User: The target is an L,D-transpeptidase family protein from Neisseriaceae, possibly just one domain of it, and the binder is a nanobody.

Target sequence: MHSGKTLWITLISLSLCAQAFGADPRKRKAVVDTKKAELCLEERCYPVLVGKDTPKGTFDLNIVKTDRRGYGGDVMSFKEDAKYLYAIHRVWTLKPEERRLERIASPNAADRYITHGCINVTDDVYEKLKSYFVVEIR

Starting nanobody: QVQLVESGGGLVQPGRSLRLSCAASGYTISNHISAWYRQAPGKQRELVASINAFGSTYYADSVKGRFTISRDNGKNTVYLQMNSLKPEDTAVYYCNVGSNKYWGQGTQVTVSS

The two are predicted to dock like this:
């Protein structure tokens, strides 16, 4: 084994790996409850649109610029796999038959299950999220 | 290949200022969280400051009002301006990008009479 200092540094790196596992010491995180279809910022919760396949876990929020219609210019990506980019974004408007603006205003969480995994938020919640670093999705 | 290179550390007297720089190559930092951590001998590494993709910042209570994190996206560089330095700020300072994904090698800051 290398010196105790080297092992100590390695153990700190393992703690950081555990933090990458779902904990972020930065403290400013949004919390999404997928069963209630809500996003909470500190003490206040807001209705959101989610889907059955909305990924659970703790993720960094990263900006992705887009000129694709319906997203309002950028999205906050938090996960990508081989098939999908998962993001928090403004209410998506490209399919008006889905009535997403009406759904996100519904007090009934069941009306807010419409996405394929992304999280839709109102414009004002999107602006509040710009001061956050992390989303925890339950 | 991603590389983060910290610079700007040194030995200074209490009350003085230093500016740390972290220049990134191989990774565009503008869309990710950037952070400064520090570690004093025998202590755990602690978060000092972070800046998110939208420019919003977070500071540890021990440095609020004295330290400022900033980013220059054109230079792909994140900075830590450290004012009113105290002996308890003595540590190795590390740049972190991508929420623990990439780390620099560290730069020593020593605040001593």
């Amino acid at each position: 084994m290398h010196s105790g200092k080297t092992l100590w540094i390695t153990l700190i790196s393992l703690s950081l790996c555990a933090q990458a596992f779902g904990a972020d010491p930065r403290k400013r995180k949004a919390v999404v409850d997928t069963k209630k279809a809500e996003l909470c910022l500190e003490e206040r919760c807001y209705p959101v649109l989610v889907g059955k396949d909305t990924p659970k876990g703790t993720f960094d929020l990263n900006i992705v610029k887009t000129d694709r219609r319906g997203y309002g210019g950028d999205v906050m990506s938090f996960k990508e796999d081989a098939k999908y980019l998962y993001a928090i974004h403004r209410v998506w408007t490209l399919k008006p038959e889905e009535r997403r603006l009406e759904r996100i205003a519904s007090p009934n969480a069941a009306d807010r299950y419409i996405t394929h995994g992304c999280i839709n938020v109102t414009d004002d919640v999107y602006e509040k999220l710009k001061s956050y670093f992390v989303v925890e999705i339950r | 290949q991603v590389q983060l290179v910290e610079s700007g550390g040194g030995l200074v007297q209490p009350g003085r200022s230093l500016r740390l720089s972290c220049a990134a190559s191989g990774y565009t930092i503008s869309n990710h969280i950037s952070a400064w951590y520090r570690q004093a001998p025998g202590k755990q590494r602690e978060l000092v400051a972070s800046i998110n993709a939208f420019g919003s910042t977070y500071y540890a209570d021990s440095v609020k009002g004295r330290f400022t994190i900033s980013r220059d996206n054109g230079k792909n560089t994140v900075y830590l301006q450290m004012n009113s330095l105290k002996p308890e700020d003595t540590a190795v300072y590390y740049c972190n990008v991508g929420s623990n994904k990439y780390w620099g090698q560290g730069t020593q800051v020593t605040v001593s009479s």

Where is the site?

Reply: It spans the target's loop around Arg26, the stretch from Asp60 to Ile63, Met76, and Lys130 to Phe133. Numbering is sequential along each chain, without an antibody scheme. None of these binders has been made or assayed, so all structures and binding effects are predictions.

User: What does the swap S56D do?

Reply: Binder Ser56, in CDR2, hydrogen-bonds to the backbone of target Lys130. The swap is predicted to be strongly deleterious, leaving no reliable binding pose. Serine's hydroxyl probably donates to a backbone carbonyl, which a charged aspartate cannot do.

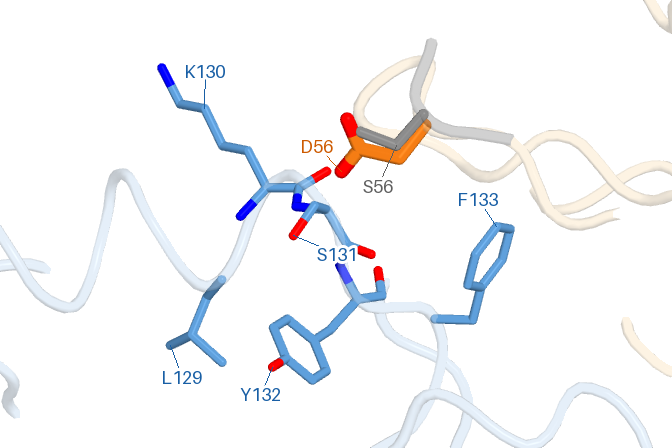
S56D is overlaid on the earlier pose near target Lys130 and Ser131, with the old side chain gray, the new one orange and target residues blue. Each close-up shows one of several predicted models, with close polar atoms joined by dashes; the text goes by what most predictions agree on, which may be fewer bonds.

User: What about H32R, Y58Q and S99N together?

Reply: In the binder, His32 hydrogen-bonds to target Asn62, Tyr58 rests on target Phe133, and Ser99 hydrogen-bonds to target Arg26 and Asp60. The trio scores above the start and becomes the best design so far.

The pose shifts. Arg32 lies against Asn62 without the hydrogen bond, and Asn99 bonds to target Lys27 and Asp60. Gln58 keeps the Phe133 contact, lies along Lys27 and Arg28, and bonds to the backbone of Arg26 and Arg28. Gripping that loop may help, but no single swap can be credited.

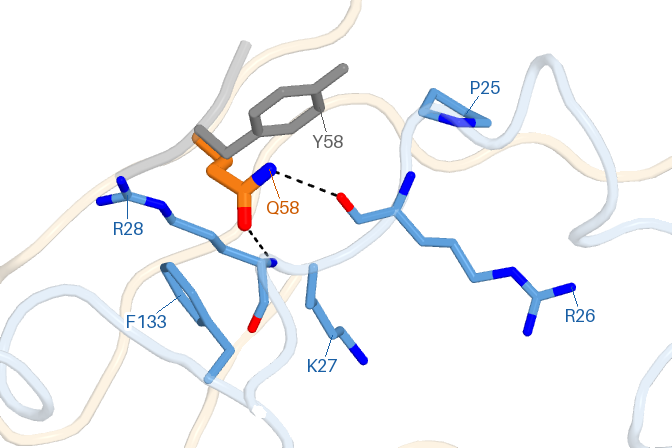
Y58Q is shown with target Arg26, Lys27, Arg28 and Phe133.

User: And F54D, S56Y and T57F on top of that?

Reply: These are all in CDR2. Phe54 sits against target Ile63, Met76 and Lys130, Ser56 bonds to the Lys130 backbone and touches Ser131, and Thr57 grazes Phe133. This variant scores far below the best design so far and has no dependable pose. Putting a charge on a greasy patch could be responsible, as could crowding from the new rings.

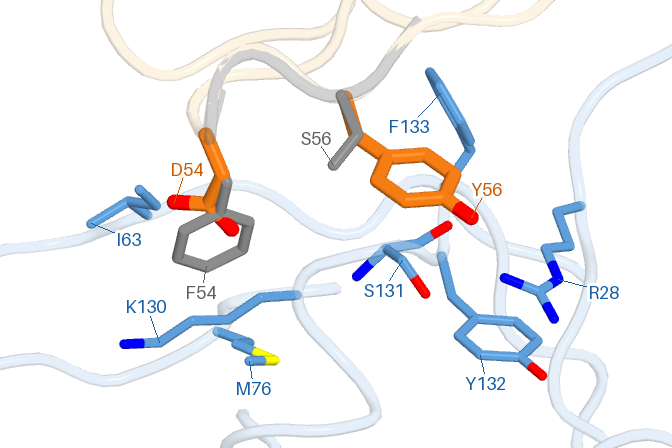
F54D and S56Y are overlaid on the earlier pose near target Ile63, Met76, Lys130 and Ser131.

User: How does G98D fare?

Reply: Binder Gly98, in CDR3, makes only glancing contact with target Asp60. The swap is predicted to be beneficial and is carried forward. Yet Asp98 sits near the like charge of Asp60, and binder Asn99 loses a hydrogen bond to that residue. The contacts do not explain the gain.

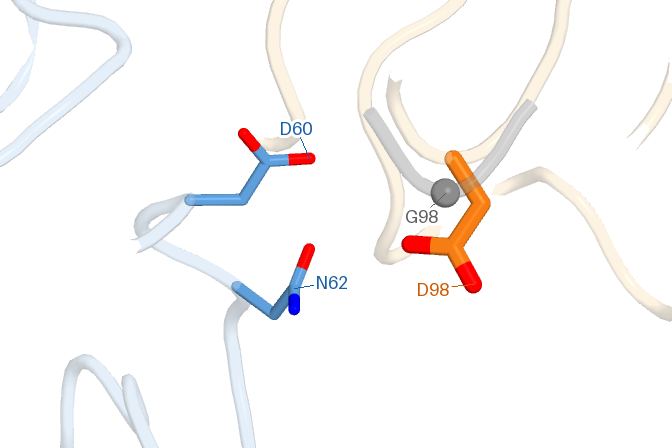
G98D is shown with target Asp60 and Asn62.

User: What happens with I33L?

Reply: Ile33, in CDR1, nestles against target Asp60 and Phe133. Leucine is predicted to be highly deleterious, and the binder cannot be placed with confidence. The two residues are isomers, so shape probably matters: leucine branches farther from the backbone and may fit this space poorly.

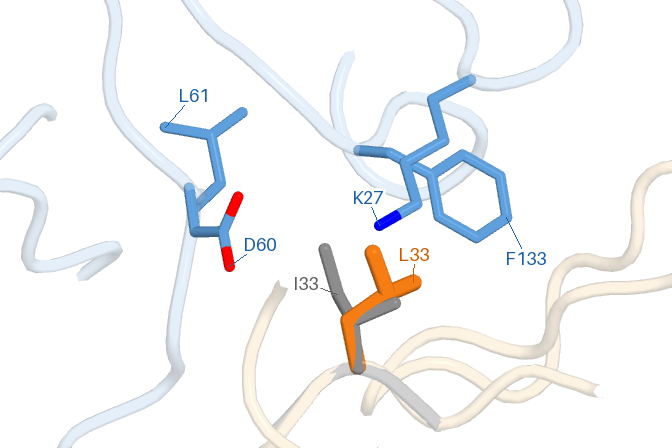
I33L is overlaid on the earlier pose near target Asp60 and Phe133.

User: And F54W?

Reply: Binder Phe54 covers target Ile63, Met76 and Lys130. Tryptophan scores above it, giving a new best design so far. Trp54 keeps those contacts and also reaches target Leu61, although binder Gln58 stops resting on Arg28. The larger ring likely buries more of this nonpolar patch, including the hydrocarbon part of the lysine.

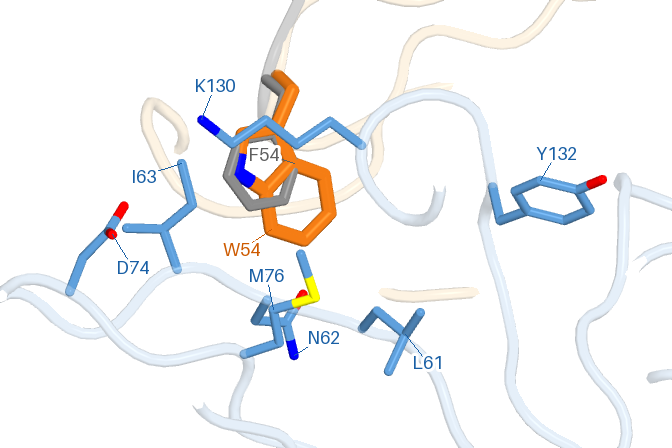
F54W is shown with target Leu61, Ile63, Met76 and Lys130.

User: What does W54I do at the same position?

Reply: It replaces the ring lying across target Leu61, Ile63, Met76 and Lys130, and the result scores far below the tryptophan design. Ile54 reaches only Ile63 and Lys130. Elsewhere in the binder, Asn31 loses its packing against Ile63, while Gln58 regains Arg28. Hydrophobicity alone seems insufficient without the breadth of an aromatic ring.

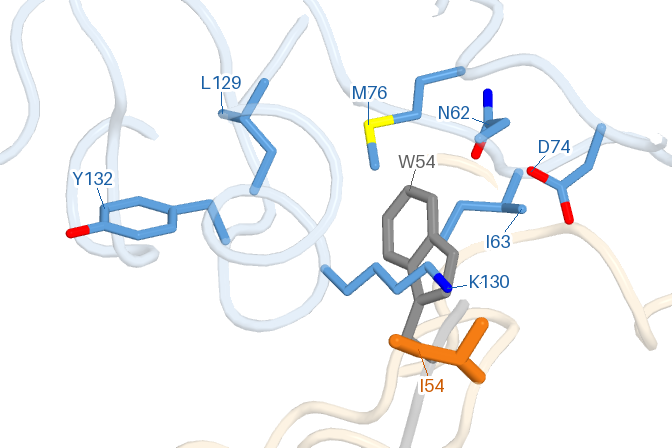
W54I is shown with target Ile63, Met76 and Lys130.

User: How about R32W?

Reply: Binder Arg32 leans on target Asn62. The swap is predicted to be severely deleterious, with no trustworthy pose. Histidine and arginine both allow a pose here, so a bulky, largely nonpolar ring may be a poor neighbor for the asparagine's amide.

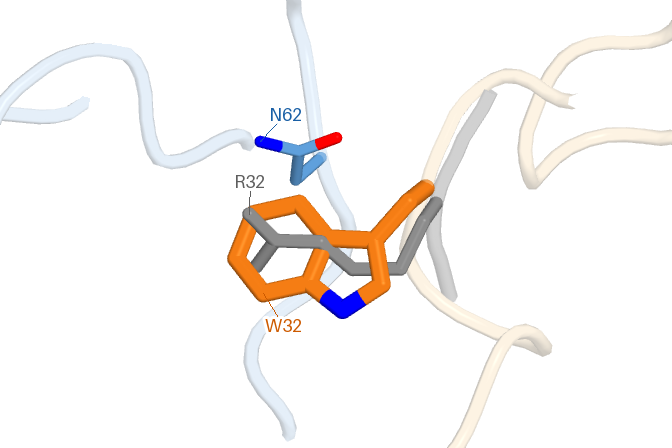
R32W is overlaid on the earlier pose beside target Asn62.

User: What about W54E?

Reply: Trp54 again starts on the patch formed by target Leu61, Ile63, Met76 and Lys130. Glutamate scores far below it. The binder adopts a different pose, with Glu54 against target Gly72. Burying a carboxylate on the original patch is probably too costly, even with a lysine nearby.

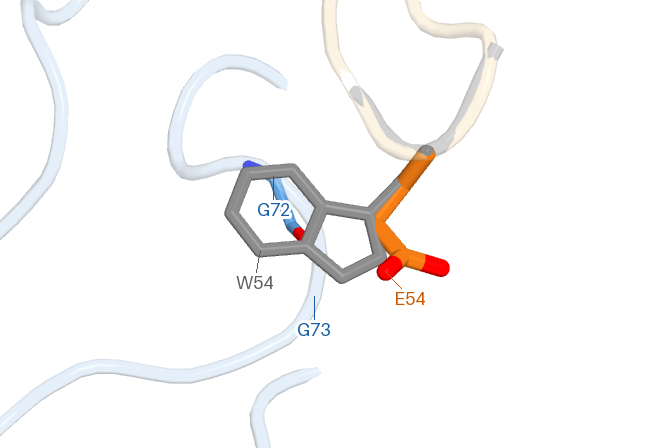
W54E is shown near target Gly72 and Gly73, with the old binder overlaid on the new pose.

User: What does N96D change?

Reply: Binder Asn96, at the base of CDR3, only brushes target Lys27. The variant scores below the best design so far. Asp96 remains just as marginal a contact, forming no salt bridge, while binder Asn100 gains a hydrogen bond to the backbone of target Gly22. These contacts leave the decline unexplained.

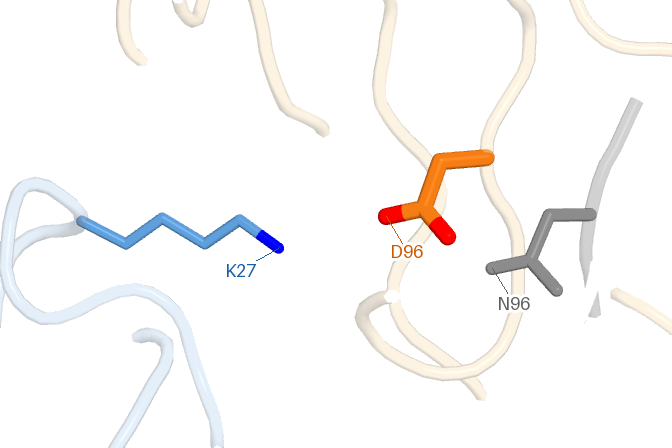
N96D is shown beside target Lys27.

User: And N52F?

Reply: Asn52, in CDR2, hydrogen-bonds to the backbone of target Lys130 and Tyr132 and lies against Phe133. Phenylalanine is predicted to be strongly deleterious, and no convincing pose emerges. Its ring cannot make those bonds, so the likely cost is losing the amide's hold on the target backbone.

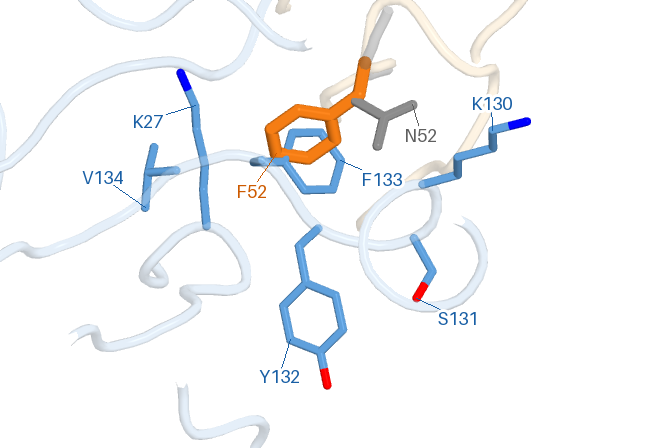
N52F is overlaid on the earlier pose near target Lys130, Tyr132 and Phe133.

User: How does T57N do?

Reply: Binder Thr57 has just a light touch on target Phe133. The swap is predicted to be deleterious. Asn57 touches Phe133 equally lightly, so the interface offers no clear reason. Threonine may better support the local strand shape.

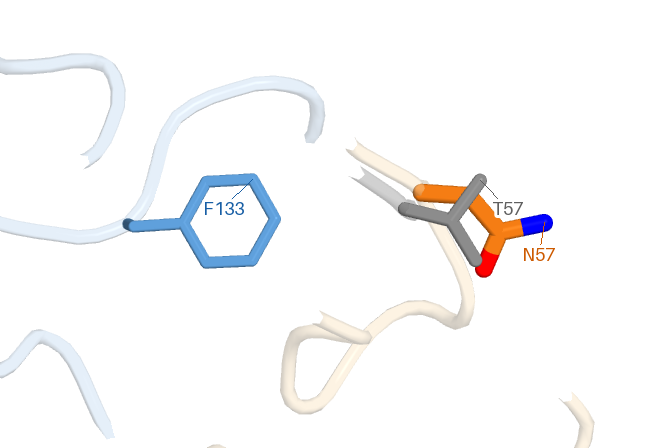
T57N is shown beside target Phe133.

User: What about N31D, I33R and A53S in one step?

Reply: Binder Asn31 rests on target Ile63, and their backbones share a hydrogen bond. Ile33 contacts target Asp60 and Phe133, and Ala53 contacts Asn62 and Ile63. The combination scores far below the best design so far and yields no credible pose. Arginine may overfill position 33, but the other swaps add polarity beside Ile63, so the cause cannot be isolated.

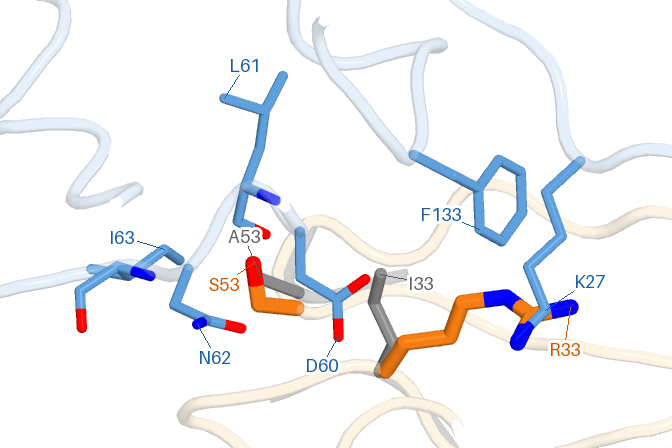
I33R and A53S are overlaid on the earlier pose near target Asp60, Asn62, Ile63 and Phe133.

User: What happens with R32L?

Reply: This removes binder Arg32 from against target Asn62. The predicted effect is sharply deleterious, with the pose left uncertain. Leucine is much smaller than tryptophan yet fares similarly, which suggests that the position needs polarity and that bulk is not the whole problem.

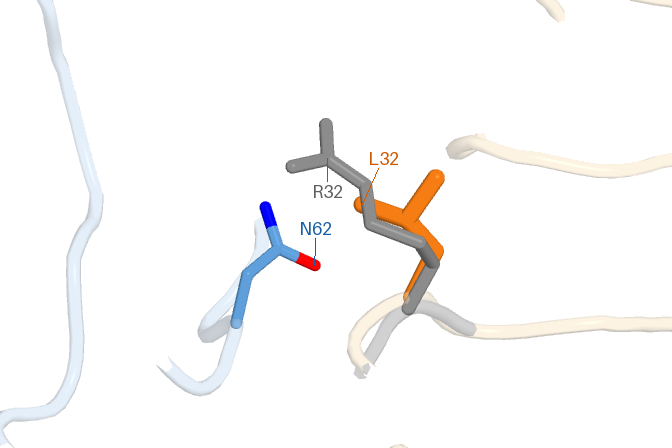
R32L is overlaid on the earlier pose beside target Asn62.

User: And N31M, I33A and N96D together?

Reply: Binder Asn31 lies on target Ile63 with a backbone bond, Ile33 sits against Asp60 and Phe133, and Asn96 skims Lys27. The set scores below the best design so far.

Met31 keeps both Ile63 interactions and adds target Lys65. Ala33 gives up its packing and only grazes Asn62, while Asp96 still skims Lys27. N96D is deleterious alone, so the others' share is unclear. A pose survives with alanine, hinting that position 33 tolerates a gap more readily than a misfit.

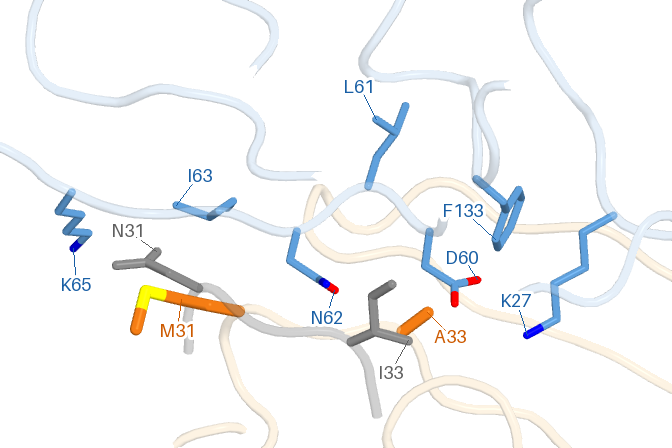
N31M and I33A are shown with target Asp60, Asn62, Ile63, Lys65 and Phe133.

User: How about N31L, S56G and D98S?

Reply: Binder Asn31 pairs with target Ile63, Ser56 bonds to the Lys130 backbone and touches Ser131, and Asp98 lies near Asp60. Together the swaps are predicted to be heavily deleterious.

Leu31 preserves the Ile63 interactions, and binder Gln58 regains Arg28. Gly56 loses the hydrogen bond and merely brushes Lys130 and Phe133, while Ser98 hardly meets Asp60. Losing the hydroxyl at 56 and giving up the beneficial Asp98 are both plausible causes.

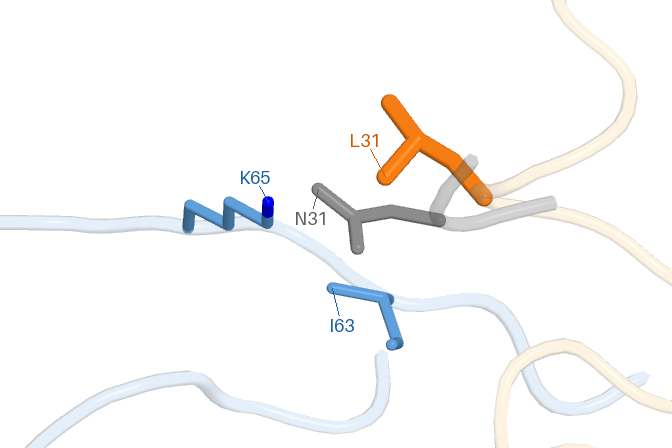
N31L is shown with target Ile63 and Lys65.

User: What does N52S do?

Reply: Binder Asn52 bridges the backbone of target Lys130 and Tyr132, next to Phe133. Serine scores far below it and gives no reliable pose. Although polar, it is probably too short to make the same bridge. Taken with phenylalanine, this points to a need for the amide's particular reach and bonding pattern.

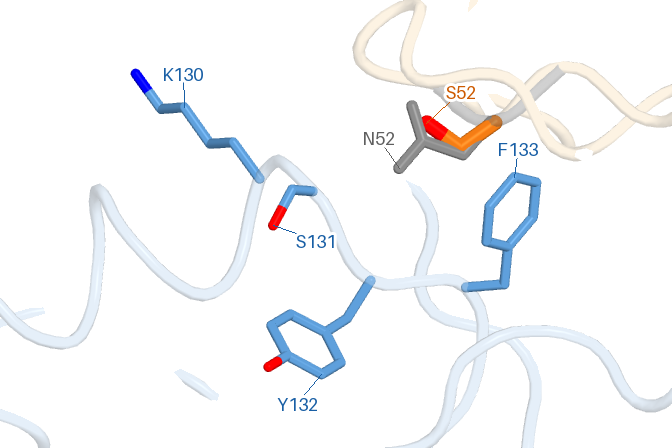
N52S is overlaid on the earlier pose near target Lys130, Tyr132 and Phe133.

User: And N99D?

Reply: Binder Asn99 sits against target Asp60. The swap is predicted to be strongly deleterious, leaving the binder without a well-defined placement. Shape hardly changes, so charge is the likely cause: the new carboxylate would press against Asp60, with the binder's own Asp98 next door.

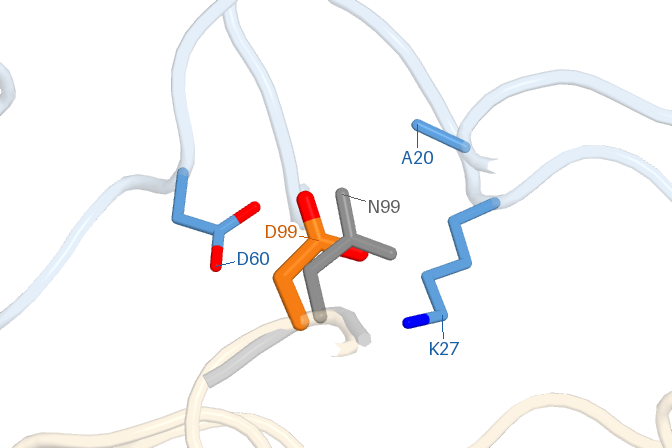
N99D is overlaid on the earlier pose near target Lys27 and Asp60.

User: Which design is best overall?

Reply: It is the one carrying H32R, F54W, Y58Q, G98D and S99N. It scores far above the start, and its interface is predicted with confidence.

Final nanobody: QVQLVESGGGLVQPGRSLRLSCAASGYTISNRISAWYRQAPGKQRELVASINAWGSTQYADSVKGRFTISRDNGKNTVYLQMNSLKPEDTAVYYCNVDNNKYWGQGTQVTVSS

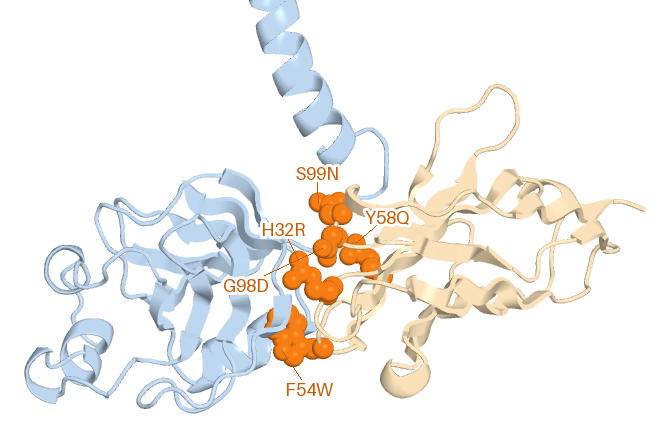
The final complex is shown with the target pale blue, the binder pale orange and the side chains that differ from the start as orange spheres.

User: So what does this target want from a binder?

Reply: The predictions favor a broad aromatic at binder position 54, with tryptophan the best of those tried, covering target Leu61, Ile63, Met76 and Lys130. They also favor precise polar partners for the target's backbone: Asn52 for Lys130 and Tyr132, and Ser56 for Lys130. Binder Gln58 similarly holds the backbone of Arg26 and Arg28, though its contribution is never isolated.

In CDR1, they favor isoleucine at 33 against target Asp60 and Phe133, and a polar residue such as arginine at 32 beside Asn62. Position 31 keeps its backbone bond to Ile63 with several different side chains. In CDR3, they favor neutral asparagine at 99 and, for unclear reasons, aspartate at 98. At the margins, Thr57 and Asn96 are preferred to the alternatives tried.

The changes to avoid, by these predictions, are acids at binder positions 54, 56, 96 or 99, greasy residues at 32, a smaller aliphatic side chain at 54, and even conservative-looking replacements of Ile33 or Asn52.